# Nanobody substitutions against the CRISPR-associated protein Csx16

Target, bacterial Csx16: MATYFVTRHGGALDWAARHNVMIDRALSHLRIEEIRPGDVVIGILPVHLAAEICAKPARYIQIAMDLPEERRGIELSADDMERHHARLVEYRVERAR

Starting nanobody (numbered sequentially along the chain): QVQLVESGGGLVQAGGSLRLSCAASGRTSGIHQMGWFRQAPGKEREFVAVVFWADGSTDYAHSVKGRFTISRDNAKNTVYLQMNSLKPEDTAVYYCAVLLEEAPGDYYRYWGQGTQVTVSS

Co-folded model of the target and the binder:
């Protein structure tokens, strides 16, 4: 079992360290073929990738934040993530068809 | 492979100080950050302090801020944790950790064996 942290935000690695998120590997984008049954993937991923993760079976944990519209796409610091109530939420996602 | 060796742990009275060190050896190119985590008996491992290799900036867990100071020696790939005003709740195994960038955007975390810190009342 390995824990992957997938993010394009430079401050997310800082935030993860601050919040005791135990990461074996961090990636700027997911390589789904490397995910094995029982792995944990933490990130903000499109629903189809979350479904592929869950189908391995592996666990998908989303970084949820309350971002105002004007801050979308802006590089976030760990302090910004705290300010926007960053938290971890696990989802089980299945493709219906 | 990178290897991390911690030292400096021990038994100390409350209010005392200890200095931990951790040297990285072997495959050490690509250090993004190095730091310390700790694990008390029956508890989960928790973040303590980190230094970021690019600019030397630091961050701390709220519970140790103002009492602990992380520093580095770039030439030796070594980090230090100066622990002052120690409290019994600081008793834990302290683990050195490094996050290595092994390819662009591809980071791996490695851990030391840990060093015991015991703070008596």
């Amino acid at each position: 079992m390995a824990t992957y942290f997938v993010t394009r935000h430079g401050g997310a690695l800082d935030w993860a360290a601050r919040h005791n998120v135990m990461i074996d590997r961090a990636l700027s984008h997911l390589r789904i073929e490397e995910i094995r049954p029982g792995d944990v993937v933490i990130g903000i991923l499109p629903v189809h990738l979350a479904a592929e993760i869950c189908a391995k079976p592996a666990r998908y944990i989303q970084i949820a934040m309350d971002l105002p519209e004007e801050r979308r796409g802006i590089e976030l610091s760990a302090d910004d993530m705290e300010r926007h109530h960053a938290r971890l939420v696990e989802y089980r996602v299945e493709r219906a068809r | 492979q990178v290897q991390l060796v911690e030292s400096g742990g021990g038994l100390v009275q409350a209010g005392g100080s200890l200095r931990l060190s951790c040297a990285a050896s072997g495959r050490t190119s690509g250090i993004h950050q190095m730091g310390w985590f700790r694990q008390a008996p029956g508890k989960e491992r928790e973040f303590v302090a980190v230094v970021f290799w690019a600019d030397g900036s630091t961050d701390y867990a709220h519970s140790v801020k103002g009492r602990f100071t992380i520093s580095r020696d770039n030439a030796k790939n070594t980090v230090y944790l100066q622990m002052n005003s120690l409290k019994p709740e600081d008793t834990a195994v302290y683990y050195c950790a490094v996050l290595l960038e092994e390819a662009p955007g591809d980071y791996y975390r490695y851990w030391g064996q840990g060093t015991q810190v015991t703070v008596s009342s």

All structures and binding changes here came from computational prediction, and none was measured at the bench.

## CDR3 and the target's Ile23–Ser28 stretch

The first variant had glutamate in place of Asp106 and asparagine in place of Arg109, both in CDR3. It was predicted to bind more weakly than the starting design, which remained the reference (the best design so far). Asp106 had formed salt bridges with the target's Arg25 and Arg31 and rested against its Leu27. Arg109 had hydrogen-bonded to the backbone of the target's Ile23, and lay against Asp24 with a backbone-to-backbone bond. The variant had no reliable pose, so I could only infer that the longer acid, the shorter neutral residue at 109, or both fitted less well.

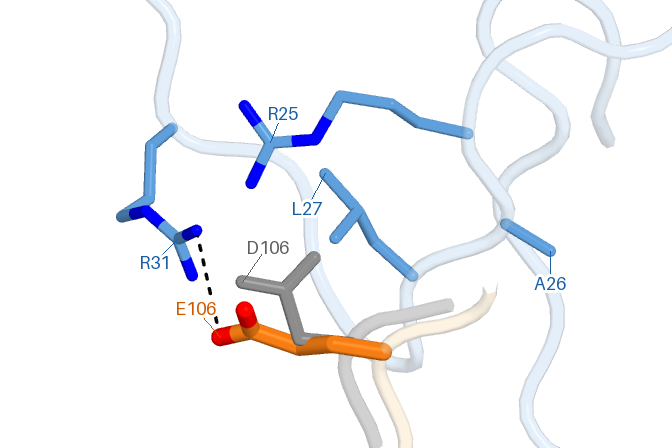
Glutamate in place of Asp106 near the target's Arg25, Ala26, Leu27 and Arg31, with the old side chain gray, the new one orange and target residues blue. Throughout, dashed lines are the polar contacts of just the one model drawn; the discussion ignores those that don't recur across predictions.

Next came alanine in place of Tyr107 and lysine in place of Tyr108. This pair came out ahead in the prediction and became the reference. Ala107 gave up the tyrosine's packing against the target's Ala26 but retained the backbone hydrogen bond to it. Tyr108 had leaned on and hydrogen-bonded to the target's Arg25, whereas Lys108 only grazed Asp24 and Arg25. Lost contacts did not explain the gain, but they suggested that backbone pairing mattered more here than either ring.

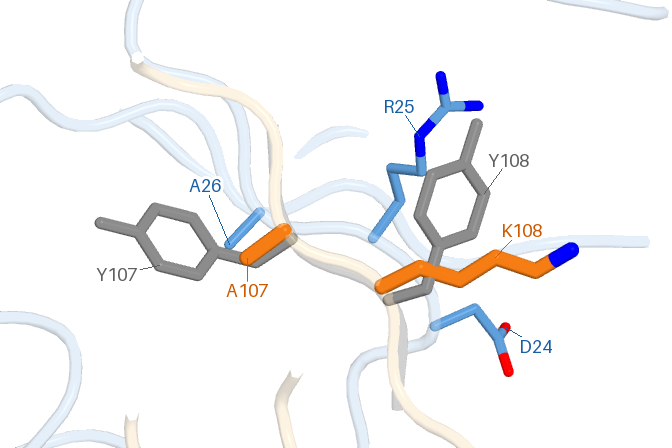
Alanine in place of Tyr107 and lysine in place of Tyr108, with the target's Asp24, Arg25 and Ala26.

## CDR2 and the target's Asp14

With glycine in place of Phe52 in CDR2 and arginine in place of Leu100 in CDR3, predicted affinity was lower, and neither was kept. Phe52 had covered the target's Asp14. Gly52 made no lasting contact, although the binder's Gln33 picked up a hydrogen bond to that aspartate. Position 100 had no consistent target contact with either side chain. The lost packing might have been the cost, but an indirect effect of Arg100 on its loop was also possible.

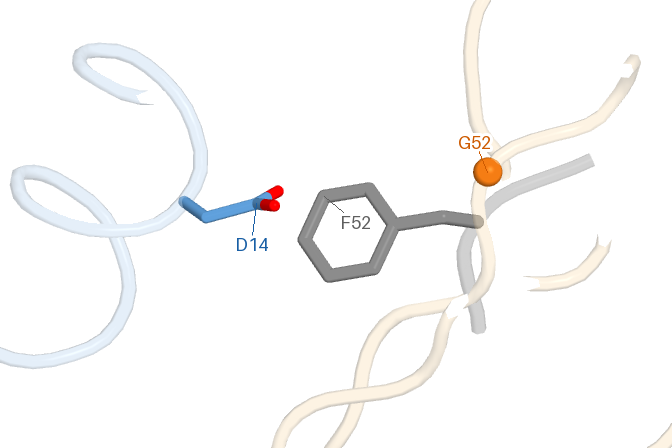
Glycine in place of Phe52, with the target's Asp14.

## CDR3 and neighbouring binder positions

Tyrosine in place of Asp106, together with methionine in place of Arg109, was predicted to be severely damaging. The reference stood, and no dependable pose emerged. Tyrosine could not reproduce the salt bridge to the target's Arg25, and methionine had arginine's reach without its hydrogen-bonding tip or a charge to complement the target's Asp24.

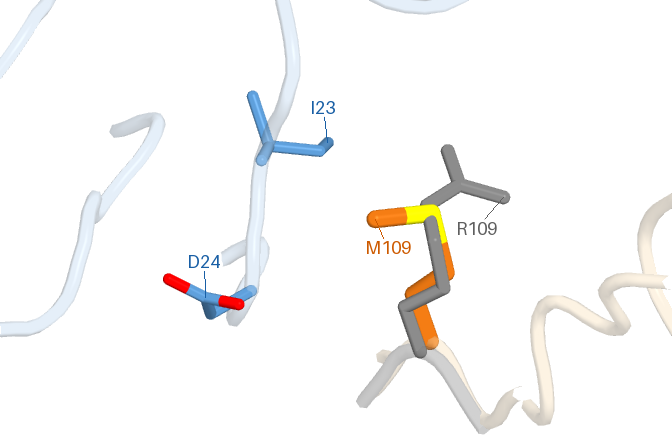
Methionine in place of Arg109, laid onto the reference pose beside the target's Ile23 and Asp24.

A variant with proline in place of Ala107 and valine in place of Arg109 was expected to be a much weaker binder and was dropped. Both original residues had paired their backbones with the target, at Ala26 and Asp24 respectively. Proline lacks an amide hydrogen and restricts the backbone, so it may have disrupted that pairing, while valine removed the long basic side chain. With the pose uncertain, I could not separate the two effects.

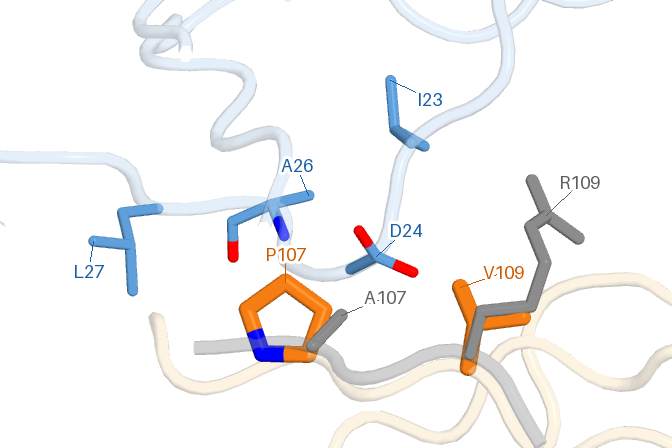
Proline in place of Ala107 and valine in place of Arg109, laid onto the reference pose with the target's Ile23, Asp24, Ala26 and Leu27.

Serine in place of Asp59 in CDR2, plus phenylalanine in place of Gly105 in CDR3, came out behind in the prediction and was set aside. Asp59 had packed and formed a salt bridge with the target's Arg18, and Gly105 had made a backbone bond to its Ser28. The variant could not be placed with confidence. Serine lacked the charge for that bridge, and a phenyl ring may have crowded a spot where the main chains met.

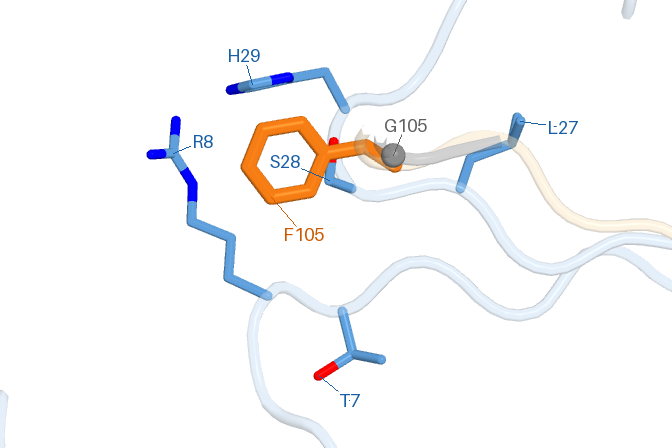
Phenylalanine in place of Gly105, laid onto the reference pose among the target's Thr7, Arg8, Leu27, Ser28 and His29.

Predicted affinity fell sharply with alanine in place of Leu100 and aspartate in place of Gly105, so the reference was unchanged. There was no trustworthy pose to inspect. Since only Gly105 had held a steady contact, its bond to the target's Ser28, I suspected that substitution more. Glycine can adopt backbone angles that are costly for other residues, though Leu100 might also have supported the loop.

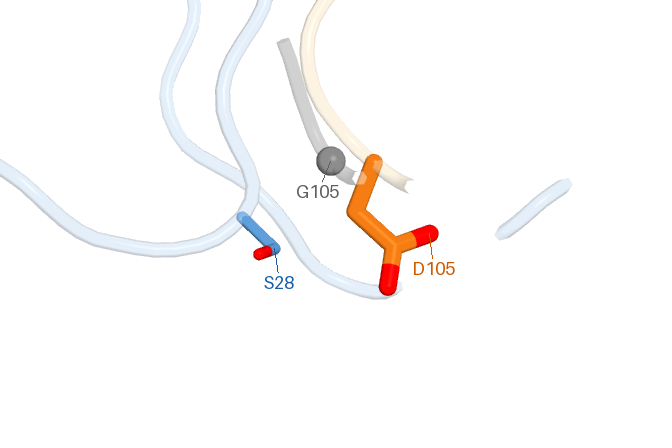
Aspartate in place of Gly105, with the target's Ser28.

The next variant carried threonine in place of Asp59 and leucine in place of Arg109. It was predicted to bind far more weakly and was discarded. Its placement was unresolved, but two complementary charges had gone at once, one facing the target's Arg18 and the other lying against its Asp24. Leucine also had no side-chain donor to offer the backbone of the target's Ile23.

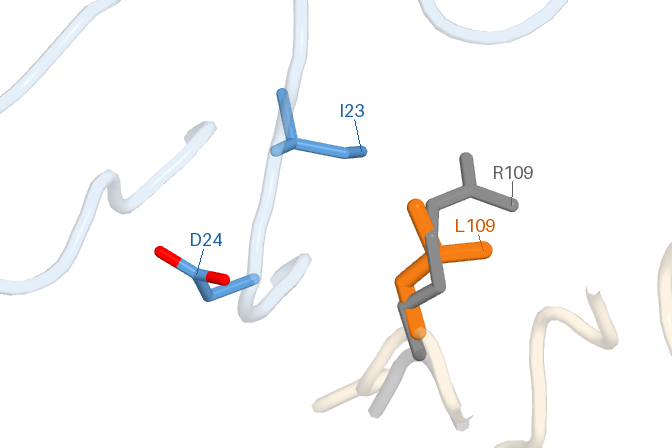
Leucine in place of Arg109, laid onto the reference pose next to the target's Ile23 and Asp24.

Aspartate in place of Gly105, this time with arginine in place of Lys108, finished far behind the reference in the prediction. Again no convincing complex formed. Lys108 had only brushed the target's Asp24 and Arg25, and arginine preserved its charge. The recurring aspartate, at the position paired with the target's Ser28, looked the likelier cause, although it was not tested alone.

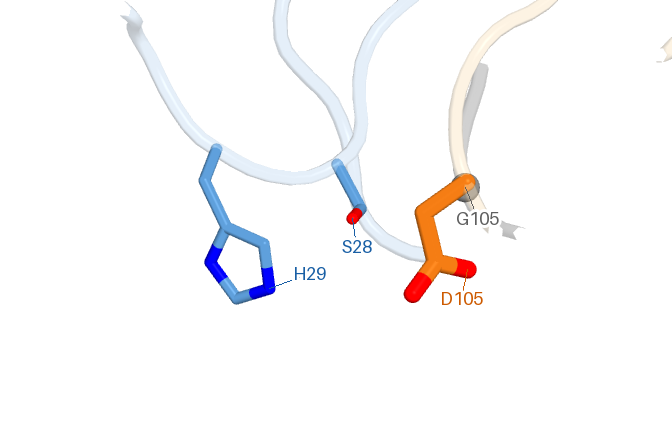
Aspartate in place of Gly105, near the target's Ser28 and His29.

Valine in place of both Gly105 and Asp106 was predicted to be highly damaging and was not carried forward. The model gave no firm pose. Two adjacent branched side chains could have stiffened the loop where it bonded to the target's Ser28, and Val106 had no charge for the target's Arg25.

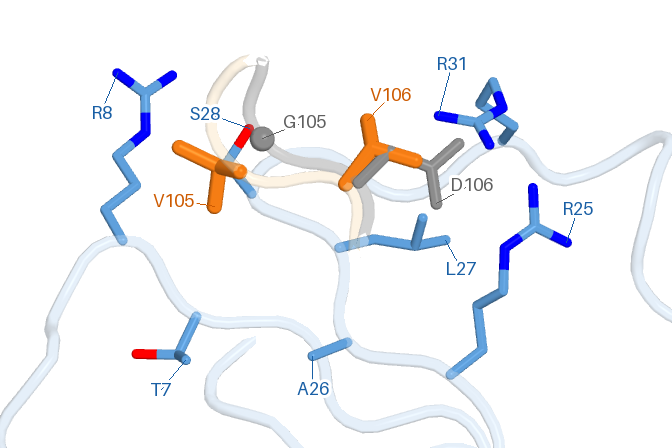
Valine in place of both Gly105 and Asp106, laid onto the reference pose with the target's Thr7, Arg8, Arg25 to Ser28, and Arg31.

With methionine in place of Gln33 in CDR1 and glutamine in place of Arg109, the nanobody was expected to be a far weaker binder, leaving the reference as it was. Gln33 had made only glancing contact with the target's Leu13 and Ala17, while Arg109 had been closely engaged with Ile23 and Asp24. No secure pose was found. Glutamine can donate hydrogen bonds, so arginine's length or charge may have been what was missing, though Met33 could have contributed.

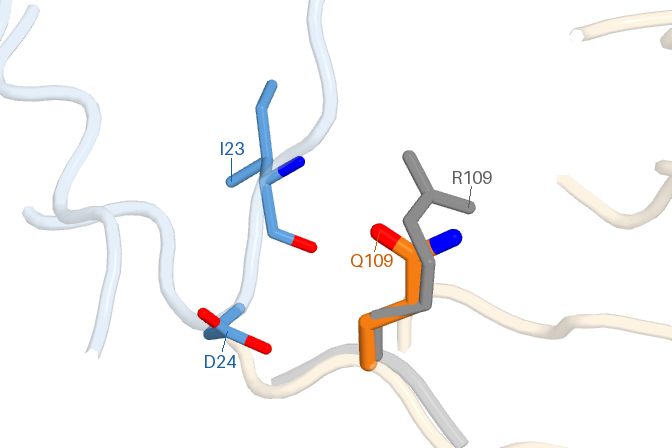
Glutamine in place of Arg109, with the target's Ile23 and Asp24.

Serine in place of Phe52 and glutamate in place of Lys108 gave a much lower predicted affinity, and the pair was rejected. The binding mode was left undefined. Serine removed the ring that had rested on the target's Asp14, and glutamate put a negative charge near its Asp24. Repulsion there was plausible, but the target's positive Arg25 was also close, so the explanation stayed tentative.

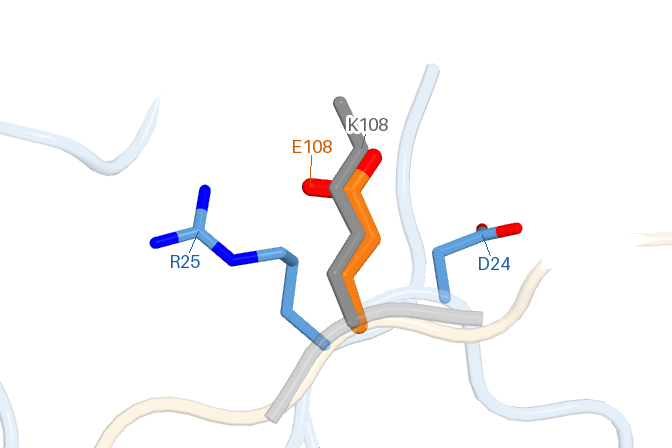
Glutamate in place of Lys108, beside the target's Asp24 and Arg25.

Another variant combined aspartate in place of Gly105 with tryptophan in place of Ala107. It was predicted to bind much more weakly and was not retained. The original residues had supplied backbone bonds to the target's Ser28 and Ala26, and the variant had no credible pose. Position 107 had accommodated tyrosine at the start, so bulk there was a less persuasive explanation than Asp105, which had now accompanied a large predicted loss with three different partners.

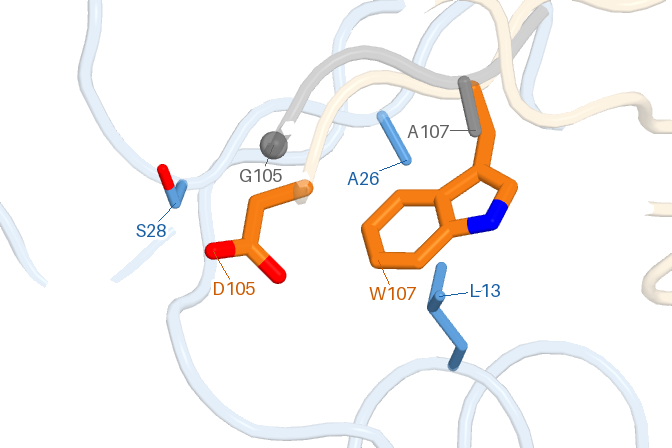
Aspartate in place of Gly105 and tryptophan in place of Ala107, with the target's Leu13, Ala26 and Ser28.

## CDR1, CDR2 and the target's Leu13–Arg18 helix

Leucine in place of Phe52, with tyrosine in place of Asp59, was predicted to be advantageous, and this variant became the reference. Leu52 still packed against the target's Asp14. Tyr59 traded the salt bridge with the target's Arg18 for a hydrogen bond, and packed against both Ala17 and Arg18. The binder's His32 gained a hydrogen bond to Asp14. In the framework, Arg45 lost contact with the target's Met22, and Phe47 lost its packing on Ala17 and its backbone bond with Asn20. The tyrosine's broader coverage of the helix may have outweighed those losses, though Leu52 could have shared the credit.

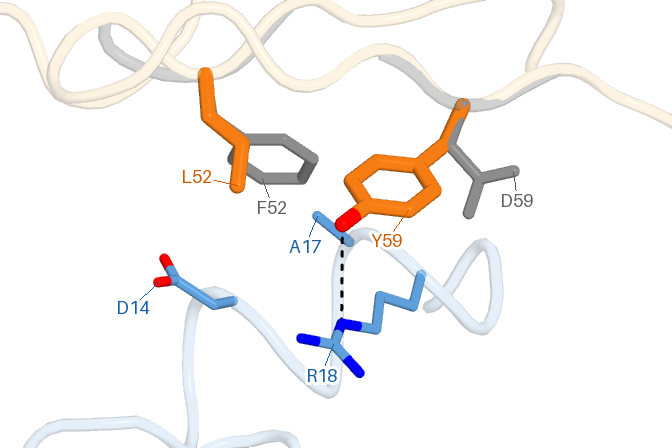
Tyrosine in place of Asp59 and leucine in place of Phe52, with the old binder laid onto the new pose beside the target's Asp14, Ala17 and Arg18.

The variant with serine in place of Met34 in CDR1 and glycine in place of Leu52 was predicted to bind more tightly and took over as the reference. Position 34 had no steady target contact before or after, and Gly52 only skimmed the target's Asp14. However, the binder's Gln33 now hydrogen-bonded to Asp14 and to the backbone of Leu13. The binder's His32 let go of those two residues, and Phe47 shifted its packing from the target's Asn20 back to Ala17.

Gly52 had brought the same Gln33 bond to Asp14 earlier, suggesting that it opened room for the glutamine. Yet that earlier variant, with Arg100, Asp59 and Met34, had come out behind in the prediction. Any benefit from glycine therefore appeared to depend on the surrounding sequence.

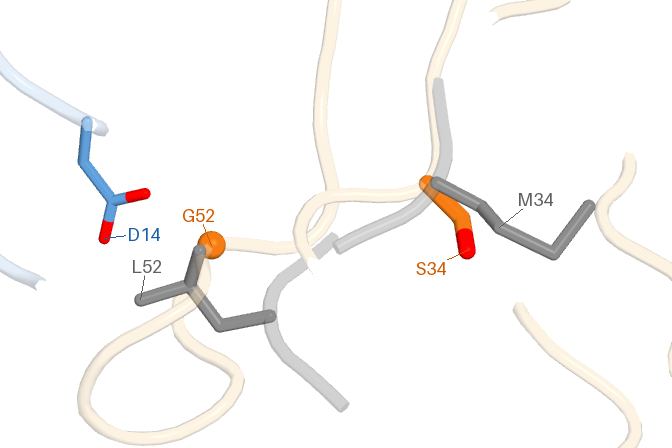
Glycine in place of Leu52 and serine in place of Met34, with the old binder laid onto the new pose near the target's Asp14.

Methionine in place of Gln33, along with arginine in place of Lys108, lowered predicted affinity, and the reference was kept. Met33 packed against the target's Leu13 and Asp14 but could not make glutamine's two hydrogen bonds. Lys108 had lightly touched the target's Asp24, whereas Arg108 pressed against its Arg25, bringing positive charges together. Either could have been costly. New contacts from the binder's Arg45, Phe47 and Tyr59, to the target's Met22, Asn20 and Asp14 respectively, apparently did not compensate.

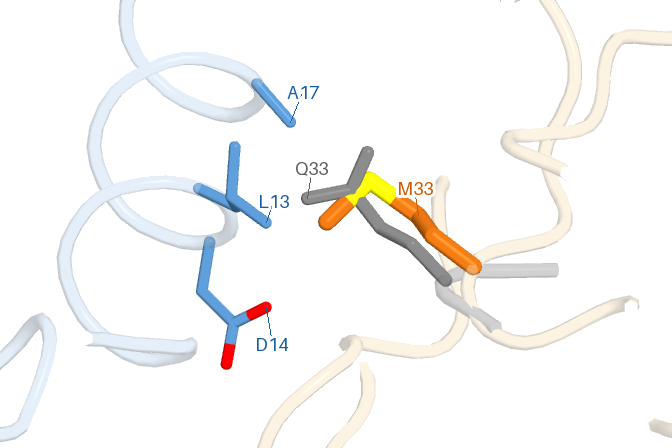
Methionine in place of Gln33, with the target's Leu13, Asp14 and Ala17.

## The whole interface

The best design overall carried Ser34, Gly52, Tyr59, Ala107 and Lys108. It was predicted to bind far more tightly than the starting nanobody, with a confidently modelled interface.

Final design: QVQLVESGGGLVQAGGSLRLSCAASGRTSGIHQSGWFRQAPGKEREFVAVVGWADGSTYYAHSVKGRFTISRDNAKNTVYLQMNSLKPEDTAVYYCAVLLEEAPGDAKRYWGQGTQVTVSS

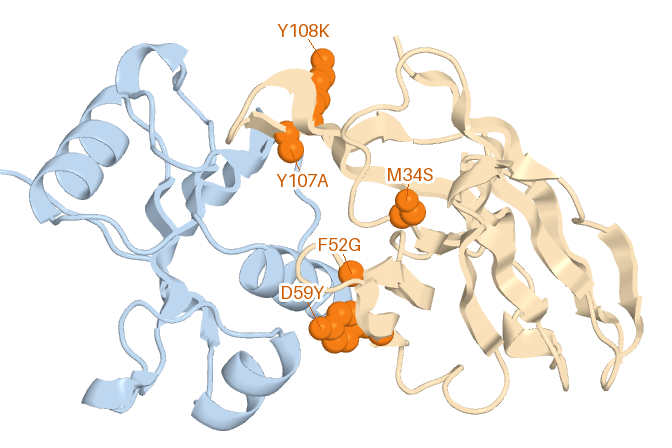
The final complex, with the target pale blue, the binder pale orange and side chains that differ from the start as orange spheres.

Along the target's Asp24–Ser28 stretch, the predictions favored backbone pairing through the binder's Gly105, Ala107 and Arg109. They favored glycine at 105, a short acid at 106 for the target's Arg25 and Arg31, and arginine at 109 against its Asp24. Every variant that altered one of those three came out behind, although always with a second substitution present. Alanine and lysine sufficed at 107 and 108.

On the target's helix, the predictions favored a polar Gln33 bonding to Leu13 and Asp14, and an aromatic Tyr59, which in the final model covered Asp14 and Arg18 and reached Ala78. With Ser34 and Tyr59 present, position 52 needed no side chain. The binder's Trp53 and Ala54 packed on the target's Gly10 and made backbone hydrogen bonds to its Asp14. Hydrophobic and aromatic side chains completed the surface: Leu99 on the target's Leu13 and Ile23, Phe37 and Trp111 on its Met22, and Phe47 on its Ala17 and Arg18.

With the same caveat about paired substitutions, the predictions argued against any side chain at 105, lengthening or neutralizing Asp106, proline at 107, arginine or glutamate at 108, neutral residues at 109, serine or threonine at 59, and methionine at 33.